Antibody mutations at the surface of an HPt domain

The target was an HPt domain-containing protein from Arthrobacter sp. MN05-02, with the sequence: MSFLVTFTSLLGPRIARIEAAFTDKDREELITALLSLHASSTMAGAQRLQATTTHALAAEPIEDQTPGPLLEQLAAEAREFEDAARAYLQDEGVPTRTPGV

The starting antibody Fv, its heavy chain (HC) and light chain (LC) each numbered sequentially, was: VH: DVQLQESGPSLVKPSQTLSLTCSVTGDSFNNPFLSWIRKFPGNRLEYMGYVLNKNLTRYNPSLKSRISITRDTSKNQYYLDLNSVTTEDTATYYCANVDLQYWGQGTLVTVSA VL: DIVLTQSPATLSVTPGNSVSLSCRASQSVDDELHWYQQKSHESPRLLIKFTSGLESGIPSRFSGSGSGTDFTLSINSVETEDFGMYFCQQSLYFPPTFGGGTKLEIK

The two are predicted to dock like this:
Amino acid sequence: MSFLVTFTSLLGPRIARIEAAFTDKDREELITALLSLHASSTMAGAQRLQATTTHALAAEPIEDQTPGPLLEQLAAEAREFEDAARAYLQDEGVPTRTPGV
Amino acid sequence: DVQLQESGPSLVKPSQTLSLTCSVTGDSFNNPFLSWIRKFPGNRLEYMGYVLNKNLTRYNPSLKSRISITRDTSKNQYYLDLNSVTTEDTATYYCANVDLQYWGQGTLVTVSA
Amino acid sequence: DIVLTQSPATLSVTPGNSVSLSCRASQSVDDELHWYQQKSHESPRLLIKFTSGLESGIPSRFSGSGSGTDFTLSINSVETEDFGMYFCQQSLYFPPTFGGGTKLEIK
């Protein structure tokens, strides 16, 4: 299974882990879940997810940030990445460089 | 390009505090989050802990009573303090970003009387 | 703590041949298994993240596979610069843990 397929399939579960950590008010689990999404997004080149998790990890105190807006943003960014990944995988032989290079 | 560099003493006496500094340069560092890792003689690697913000830390339970990791954002510097060292703390110490993608060069610290 | 067991401890190979290095976890780590190379007197170098994600700048002769508890690093057509130590590392559970390493050496 390619890395991109695996990453995309785990976006839902990773966001659910973050939500559960907020619900349980488990600070250490919240940090772990955010770092997991951050690290995998960095590897996948999912820049918006990476940036959003970086901002969430910087909150002081991290567990008191309002979860609704964060979770909505993560879900939207995950859907955007999933759509882009699906289009890329369907377009066999799609050029990976810009014209004139 | 991210550069991490550890500095501090190479020799520490038992019962003293081992204190190290990690200096970070470069704008490609995606976040200010930093980890400390050590490698013992015999190639065993141990994750020591991380710091995210000035008061957001997590330490390996094996070290929790002895370890402190702090940061100075104005200097882009991170600090490791390990109290009450013994010869078993002899190791090469590395700083790395929290995702363990970028590592410093490492610094050998020997604990000997 | 999650125990990662690497095998073999030492692997002797003639350059040009292909090898596989094993890492087994004491419980599932999902896909959060990473591979590092460390040569003498150098810091660890990230090769593979999240089982199969090749780090930028790493030659394509390196690849990773597996899931859950069983993971493999493969090196197709080993080159002389590939000799050194290889470590696996998991990040699903705190603290992150490392395997004991596999030494890849010239036959």
């Amino acid at each position: 299974m390619s890395f991109l397929v695996t990453f995309t399939s785990l976006l839902g579960p990773r966001i659910a882990r973050i939500e559960a950590a907020f619900t349980d008010k488990d600070r250490e689990e919240l940090i772990t879940a955010l770092l997991s999404l951050h690290a995998s997004s960095t590897m996948a080149g999912a820049q918006r997810l990476q940036a959003t998790t970086t901002h969430a990890l910087a909150a002081e105190p991290i567990e008191d940030q309002t979860p609704g807006p964060l979770l909505e943003q993560l879900a939207a960014e995950a859907r955007e990445f999933e759509d882009a990944a699906r289009a890329y995988l369907q377009d066999e032989g799609v050029p990976t460089r810009t014209p004139g290079v | 390009d991210v550069q991490l560099q550890e500095s501090g003493p190479s020799l520490v006496k038992p019962s003293q505090t081992l204190s190290l500094t990690c200096s970070v340069t470069g704008d490609s560092f995606n976040n200010p989050f930093l980890s400390w890792i050590r490698k013992f003689p015999g190639n065993r690697l141990e994750y020591m802990g991380y710091v995210l913000n000035k008061n957001l830390t997590r330490y390996n339970p094996s070290l929790k009573s002895r370890i402190s990791i702090t940061r100075d954002t104005s200097k882009n510097q991170y600090y490791l303090d390990l109290n009450s060292v013994t010869t078993e703390d002899t190791a090469t110490y590395y700083c790395a970003n929290v995702d363990l993608q970028y590592w410093g060069q490492g610094t050998l610290v020997t604990v000997s009387a | 703590d999650i125990v990662l067991t690497q095998s073999p401890a030492t692997l002797s190979v003639t350059p040009g041949n292909s090898v596989s290095l094993s890492c087994r976890a004491s419980q599932s780590v999902d896909d959060e298994l990473h591979w590092y190379q460390q040569k003498s007197h150098e810091s660890p170098r990230l090769l593979i993240k999240f089982t199969s994600g090749l780090e930028s700048g790493i030659p394509s002769r390196f690849s990773g596979s597996g899931s859950g508890t069983d993971f493999t690093l493969s090196i197709n057509s080993v080159e002389t610069e590939d000799f050194g130590m290889y470590f696996c590392q998991q990040s699903l559970y705190f603290p992150p843990t490392f395997g004991g390493g596999t030494k890849l050496e010239i036959k």

Nothing here was measured: every structure and every effect on binding is a prediction.

The first round tested LC G53S in CDR-L2, where the glycine only grazed target F3 and M43. Under this mutation, predicted affinity went down, and the starting design remained the parent. The serine lay more closely against both residues, which suggests that a polar hydroxyl was unwelcome there or that the loop needed glycine's small size and flexibility.

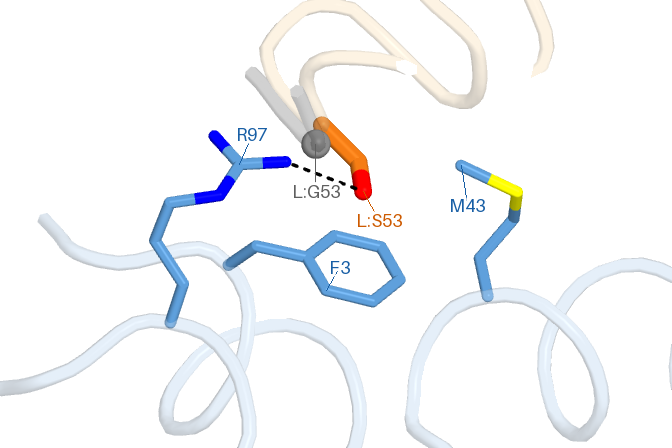
LC G53S near target F3 and M43, with the old side chain gray, the new one orange and target residues blue. In every panel, a dashed line is a polar contact in that particular model; the text goes by what most predictions agree on, which may be fewer bonds.

LC L92R, in CDR-L3, replaced a leucine in faint contact with target R17 and T32. Modelled binding improved, and this variant became the parent. The arginine rested against R17 and made a backbone hydrogen bond with it, while LC E32 moved its salt bridge from target R14 to R17. The closer fit and nearby acid may have outweighed the repulsion between the two arginines.

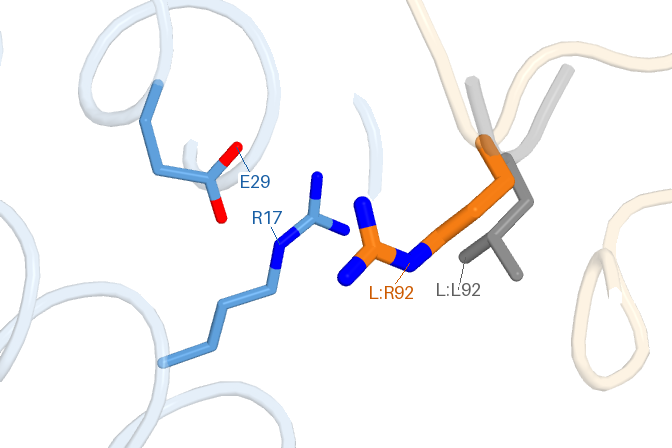
LC L92R with target R17 and E29.

LC E32D shortened the CDR-L1 glutamate that now paired with target R17 and hydrogen bonded to S36. The predicted effect was unfavorable, and the parent was kept. The aspartate formed a salt bridge with R14 but held neither earlier partner. With the charge unchanged, the likely problem was the reach lost with one methylene group.

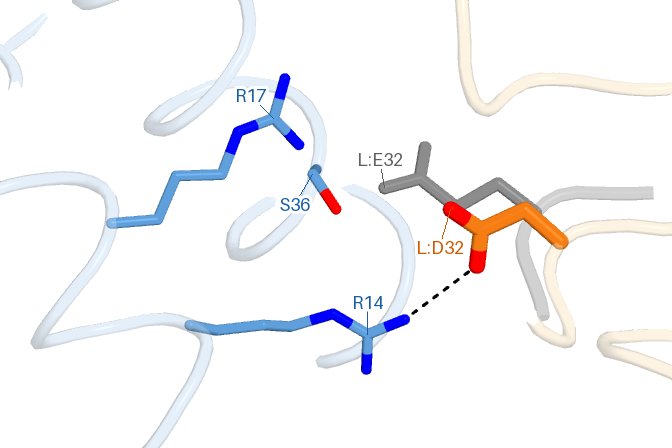
LC E32D with target R14, R17 and S36.

HC L56T, in CDR-H2, changed a leucine that lay against target I31 and I62. The computed verdict was a gain, and the mutation was carried forward. The threonine only brushed R27 and I31, so the contacts did not explain the improvement.

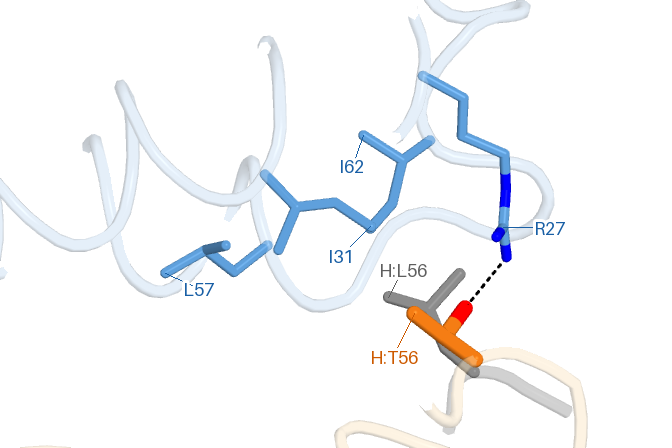
HC L56T among target R27, I31, L57 and I62.

The next round combined LC F50M + S91T + R92N. In the parent, F50 of CDR-L2 met target F3, R14, A39 and S40, S91 skimmed T32 and S36, and R92 leaned on R17. Predicted affinity held about steady, and the set was not adopted. The methionine traded R14 for S36, the threonine stayed lightly on T32, and the asparagine hydrogen bonded to R17 without a charge conflict. Individual gains and losses may have cancelled.

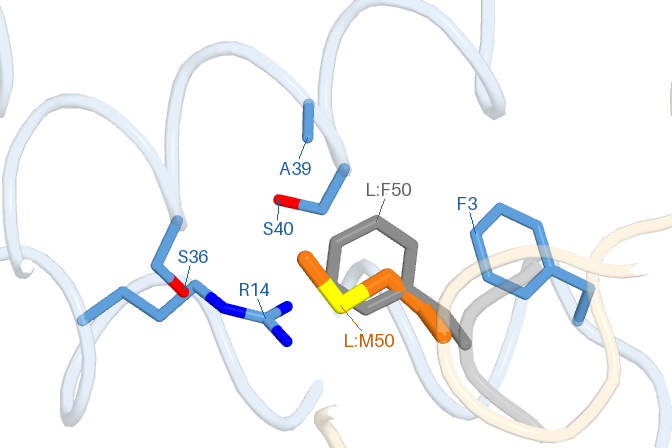
LC F50M with target F3, R14, S36, A39 and S40.

HC N55E altered a CDR-H2 asparagine that had a backbone hydrogen bond with target R27 and a hydrogen bond to E60. Modelled binding was preserved, leaving the parent in place. The glutamate kept the backbone bond but set its negative charge against E60. Elsewhere, LC R92 gained a salt bridge with target E29, which may have offset that cost.

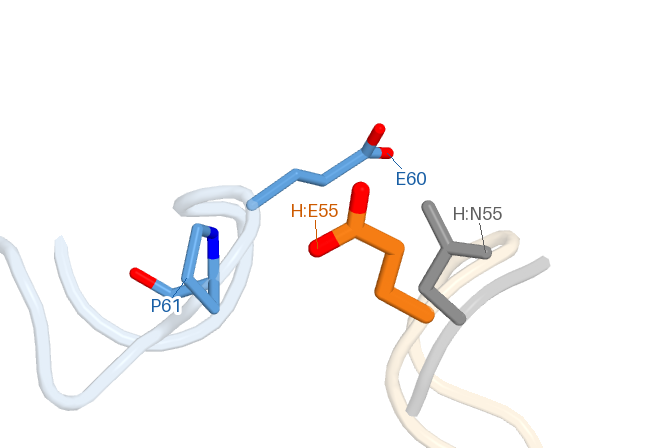
HC N55E beside target E60 and P61.

HC V98I enlarged a CDR-H3 valine that sat on target L35. The expected effect was neutral, and valine was retained. Isoleucine made the same hydrophobic contact, its extra carbon apparently finding nothing new to cover.

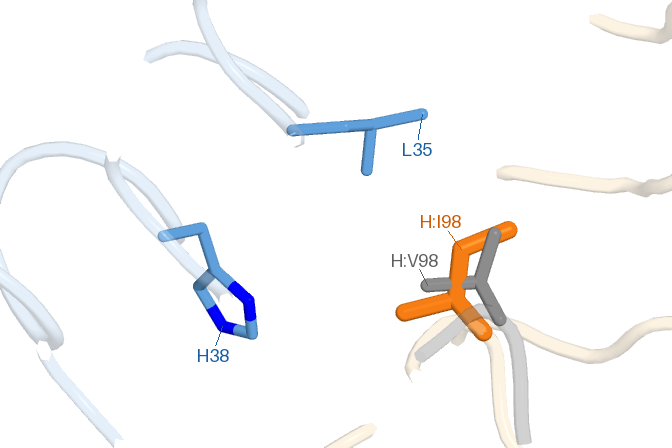
HC V98I with target L35 and H38.

LC F50W put a bigger ring in place of the phenylalanine lying among target F3, R14, A39 and S40. The computed verdict was a large loss, and the mutation was discarded. Tryptophan kept all those neighbors and added S36 and M43. The indole probably crowded a space that phenylalanine already filled, so wider contact did not mean better fit.

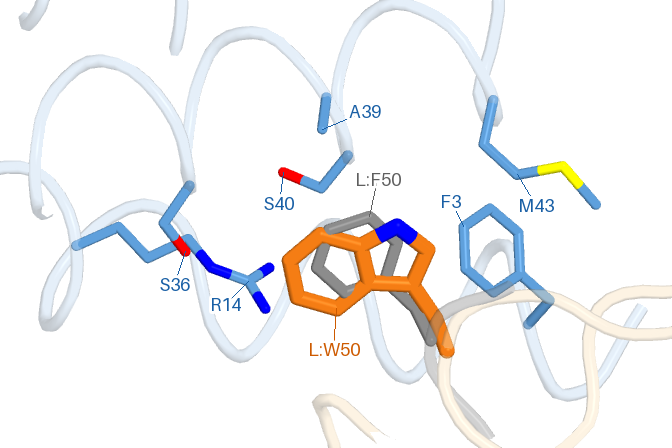
LC F50W among target F3, R14, S36, A39, S40 and M43.

HC T56S + LC F50L + LC R92G reduced three side chains: the threonine near target R27 and I31, the same phenylalanine, and the arginine against R17. Predicted affinity fell sharply, and the parent stood. The serine hydrogen bonded to R27, but the leucine gave up R14 and A39 while reaching M43, and the glycine scarcely met R17 and T32. LC E32 also lost its salt bridge to R17. A few new contacts nearby, including a hydrogen bond from HC D99 to target T42, seemingly could not repay the light chain's losses, although no one mutation could be blamed.

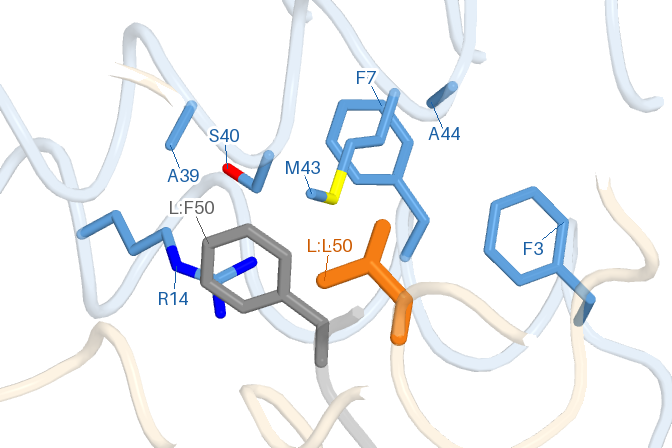
LC F50L with target F3, R14, A39, S40 and M43.

HC R58V removed a CDR-H2 arginine that formed a salt bridge with target E28 and a hydrogen bond to T32. Modelled binding was essentially preserved, and the parent did not change. The valine still touched E28, LC F94 joined it there, and HC L52 gained target I31, while HC F33 lost A58. The repacking may have compensated, or the polar bonds may have been worth little once the cost of shedding water was paid.

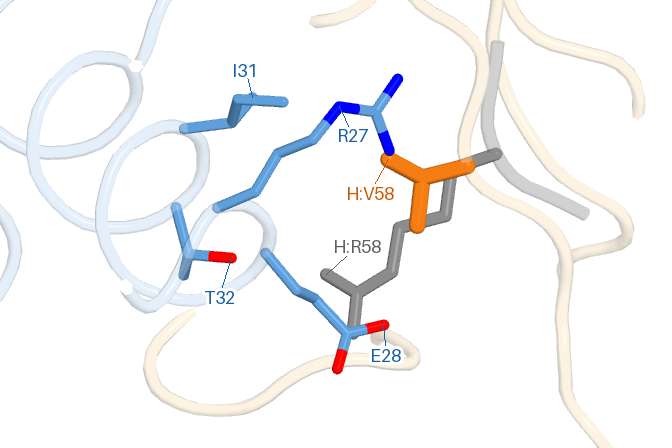
HC R58V with target R27, E28, I31 and T32.

LC G53I returned to the glycine at the edge of target F3 and M43. The predicted effect was unfavorable, so glycine stayed. Isoleucine pressed against both residues, as serine had. Since a polar and a hydrophobic side chain both did worse, limited room or backbone conformation was a likelier explanation than polarity.

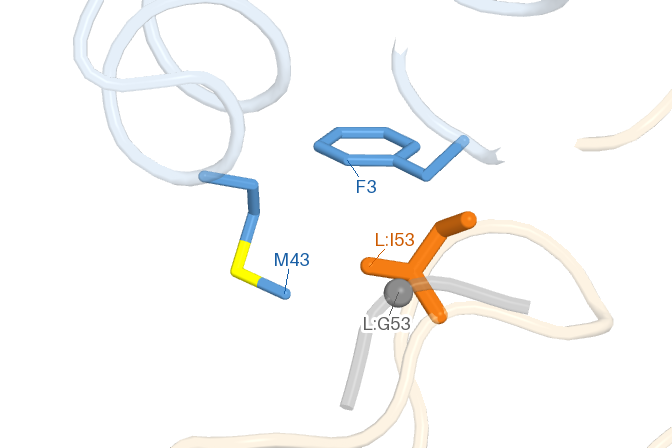
LC G53I with target F3 and M43.

HC L52Q changed a CDR-H2 leucine resting on target L57. The computed verdict was neutral, and the mutation was not kept. The glutamine hydrogen bonded to the L57 backbone, and HC N53 gained a hydrogen bond to target E60. Meanwhile HC F33 left target T54 and A58 for I31, which HC Y50 lost. Polar bonds seemed to replace packing at about equal value.

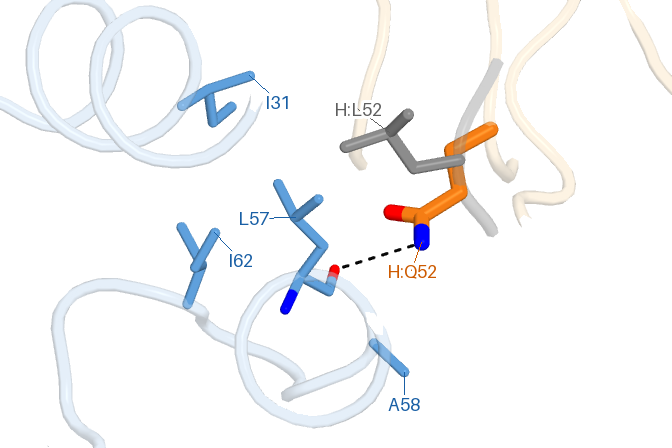
HC L52Q among target I31, L57, A58 and I62.

LC R92W exchanged the arginine alongside target R17 for an aromatic residue. Predicted affinity dropped, and the arginine was retained. Tryptophan still lay against R17 and removed the like-charge pairing, yet this was not enough. As leucine had also been inferior, the position appeared to prefer a flexible polar side chain to hydrophobic bulk.

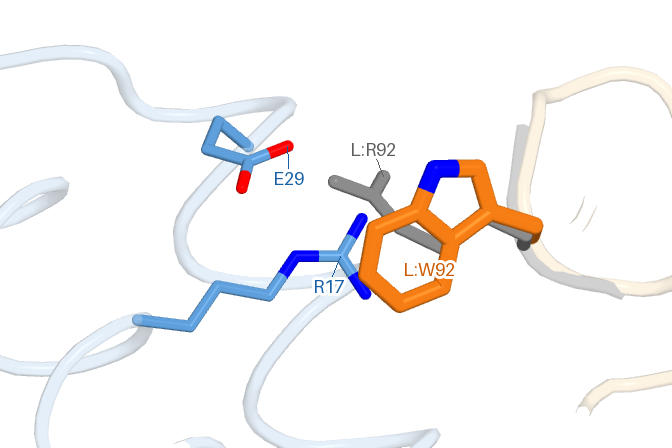
LC R92W with target R17 and E29.

Next came HC N31H + HC R58A + LC D31Q. HC N31, in CDR-H1, grazed target H38, HC R58 held E28 and T32, and LC D31, in CDR-L1, touched L10 and paired with R14. Modelled binding was about preserved, and the parent remained. The histidine and alanine made no lasting target contact, and the glutamine kept only L10. LC E32 switched from R17 to R14, perhaps covering for the missing aspartate, and HC N30 gained a hydrogen bond to target Q50. Again HC R58 looked dispensable.

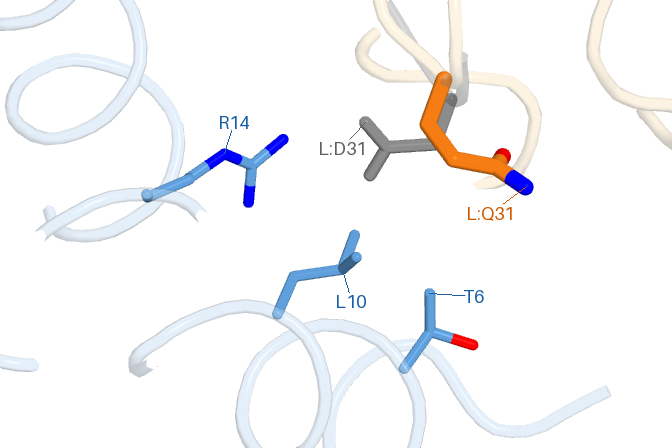
LC D31Q with target T6, L10 and R14.

HC N30E + N55E + Q101D introduced three acids. N30 of CDR-H1 and Q101 of CDR-H3 had only marginal contact with target T54 and T42, respectively, while N55 bonded with R27 and E60. The predicted effect was favorable, and all three entered the parent. HC E30 had no stable partner, D101 remained at the fringe of T42, and E55 kept its backbone bond while lying against the like-charged E60. These contacts offered no clear explanation. N55E alone had been neutral, so the benefit presumably involved one or both of the others, or the combination.

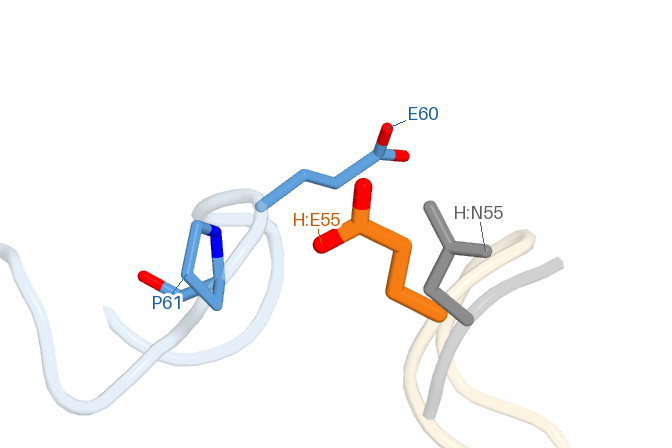
HC N55E next to target E60 and P61.

LC S52N + G53L + L54N rewrote a stretch of CDR-L2 in which S52 brushed target S2 and F3, G53 brushed F3 and M43, and L54 brushed M43. The computed verdict was a loss, and the parent was kept. N52 made faint contact with target M1 and F3, L53 lay against F3 and M43, and N54 lost steady contact. The result agreed with the earlier replacements of G53, although the other two mutations may have contributed.

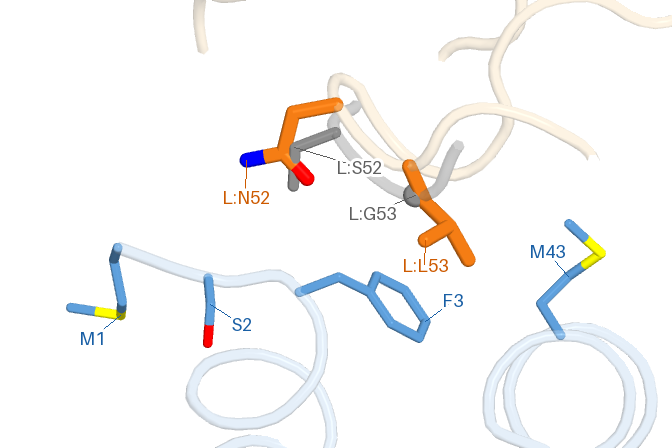
LC G53L and S52N with target M1, S2, F3 and M43.

The best design overall carried LC L92R and HC N30E + N55E + L56T + Q101D. It had a confidently modelled interface and was predicted to bind far better than the starting design. Its sequence was: VH: DVQLQESGPSLVKPSQTLSLTCSVTGDSFENPFLSWIRKFPGNRLEYMGYVLNKETTRYNPSLKSRISITRDTSKNQYYLDLNSVTTEDTATYYCANVDLDYWGQGTLVTVSA VL: DIVLTQSPATLSVTPGNSVSLSCRASQSVDDELHWYQQKSHESPRLLIKFTSGLESGIPSRFSGSGSGTDFTLSINSVETEDFGMYFCQQSRYFPPTFGGGTKLEIK

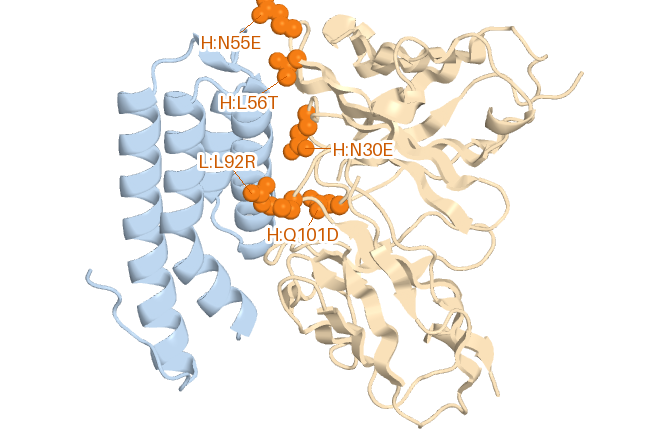
The whole final complex, with the target pale blue, the binder pale orange and side chains differing from the start as orange spheres.

On the light chain side, the predictions favored a snug phenylalanine at LC 50 against target F3, R14, A39 and S40, with glycine nearby at LC 53. Target R14 and R17 were met by the acids LC D31 and E32, the latter needing glutamate's length to hold R17 and S36. Arginine was the best single choice tested at LC 92.

On the heavy chain side, HC F33, Y50, L52 and V98 covered the largely hydrophobic surface of target I31, L35, T54, L57 and A58. HC N53 hydrogen bonded to the target backbone from L57 to A59, and HC D99 to H38. Several of these residues were never varied, so their importance rested on the modelled contacts alone. The predictions favored threonine over leucine at HC 56 and acids as a set at HC 30, 55 and 101, and they tolerated substitutions at HC 52, 58 and 98. They argued against tryptophan at LC 50 or 92, a shorter acid at LC 32, and every side chain tried at LC 53, even where the change brought more contact with the target.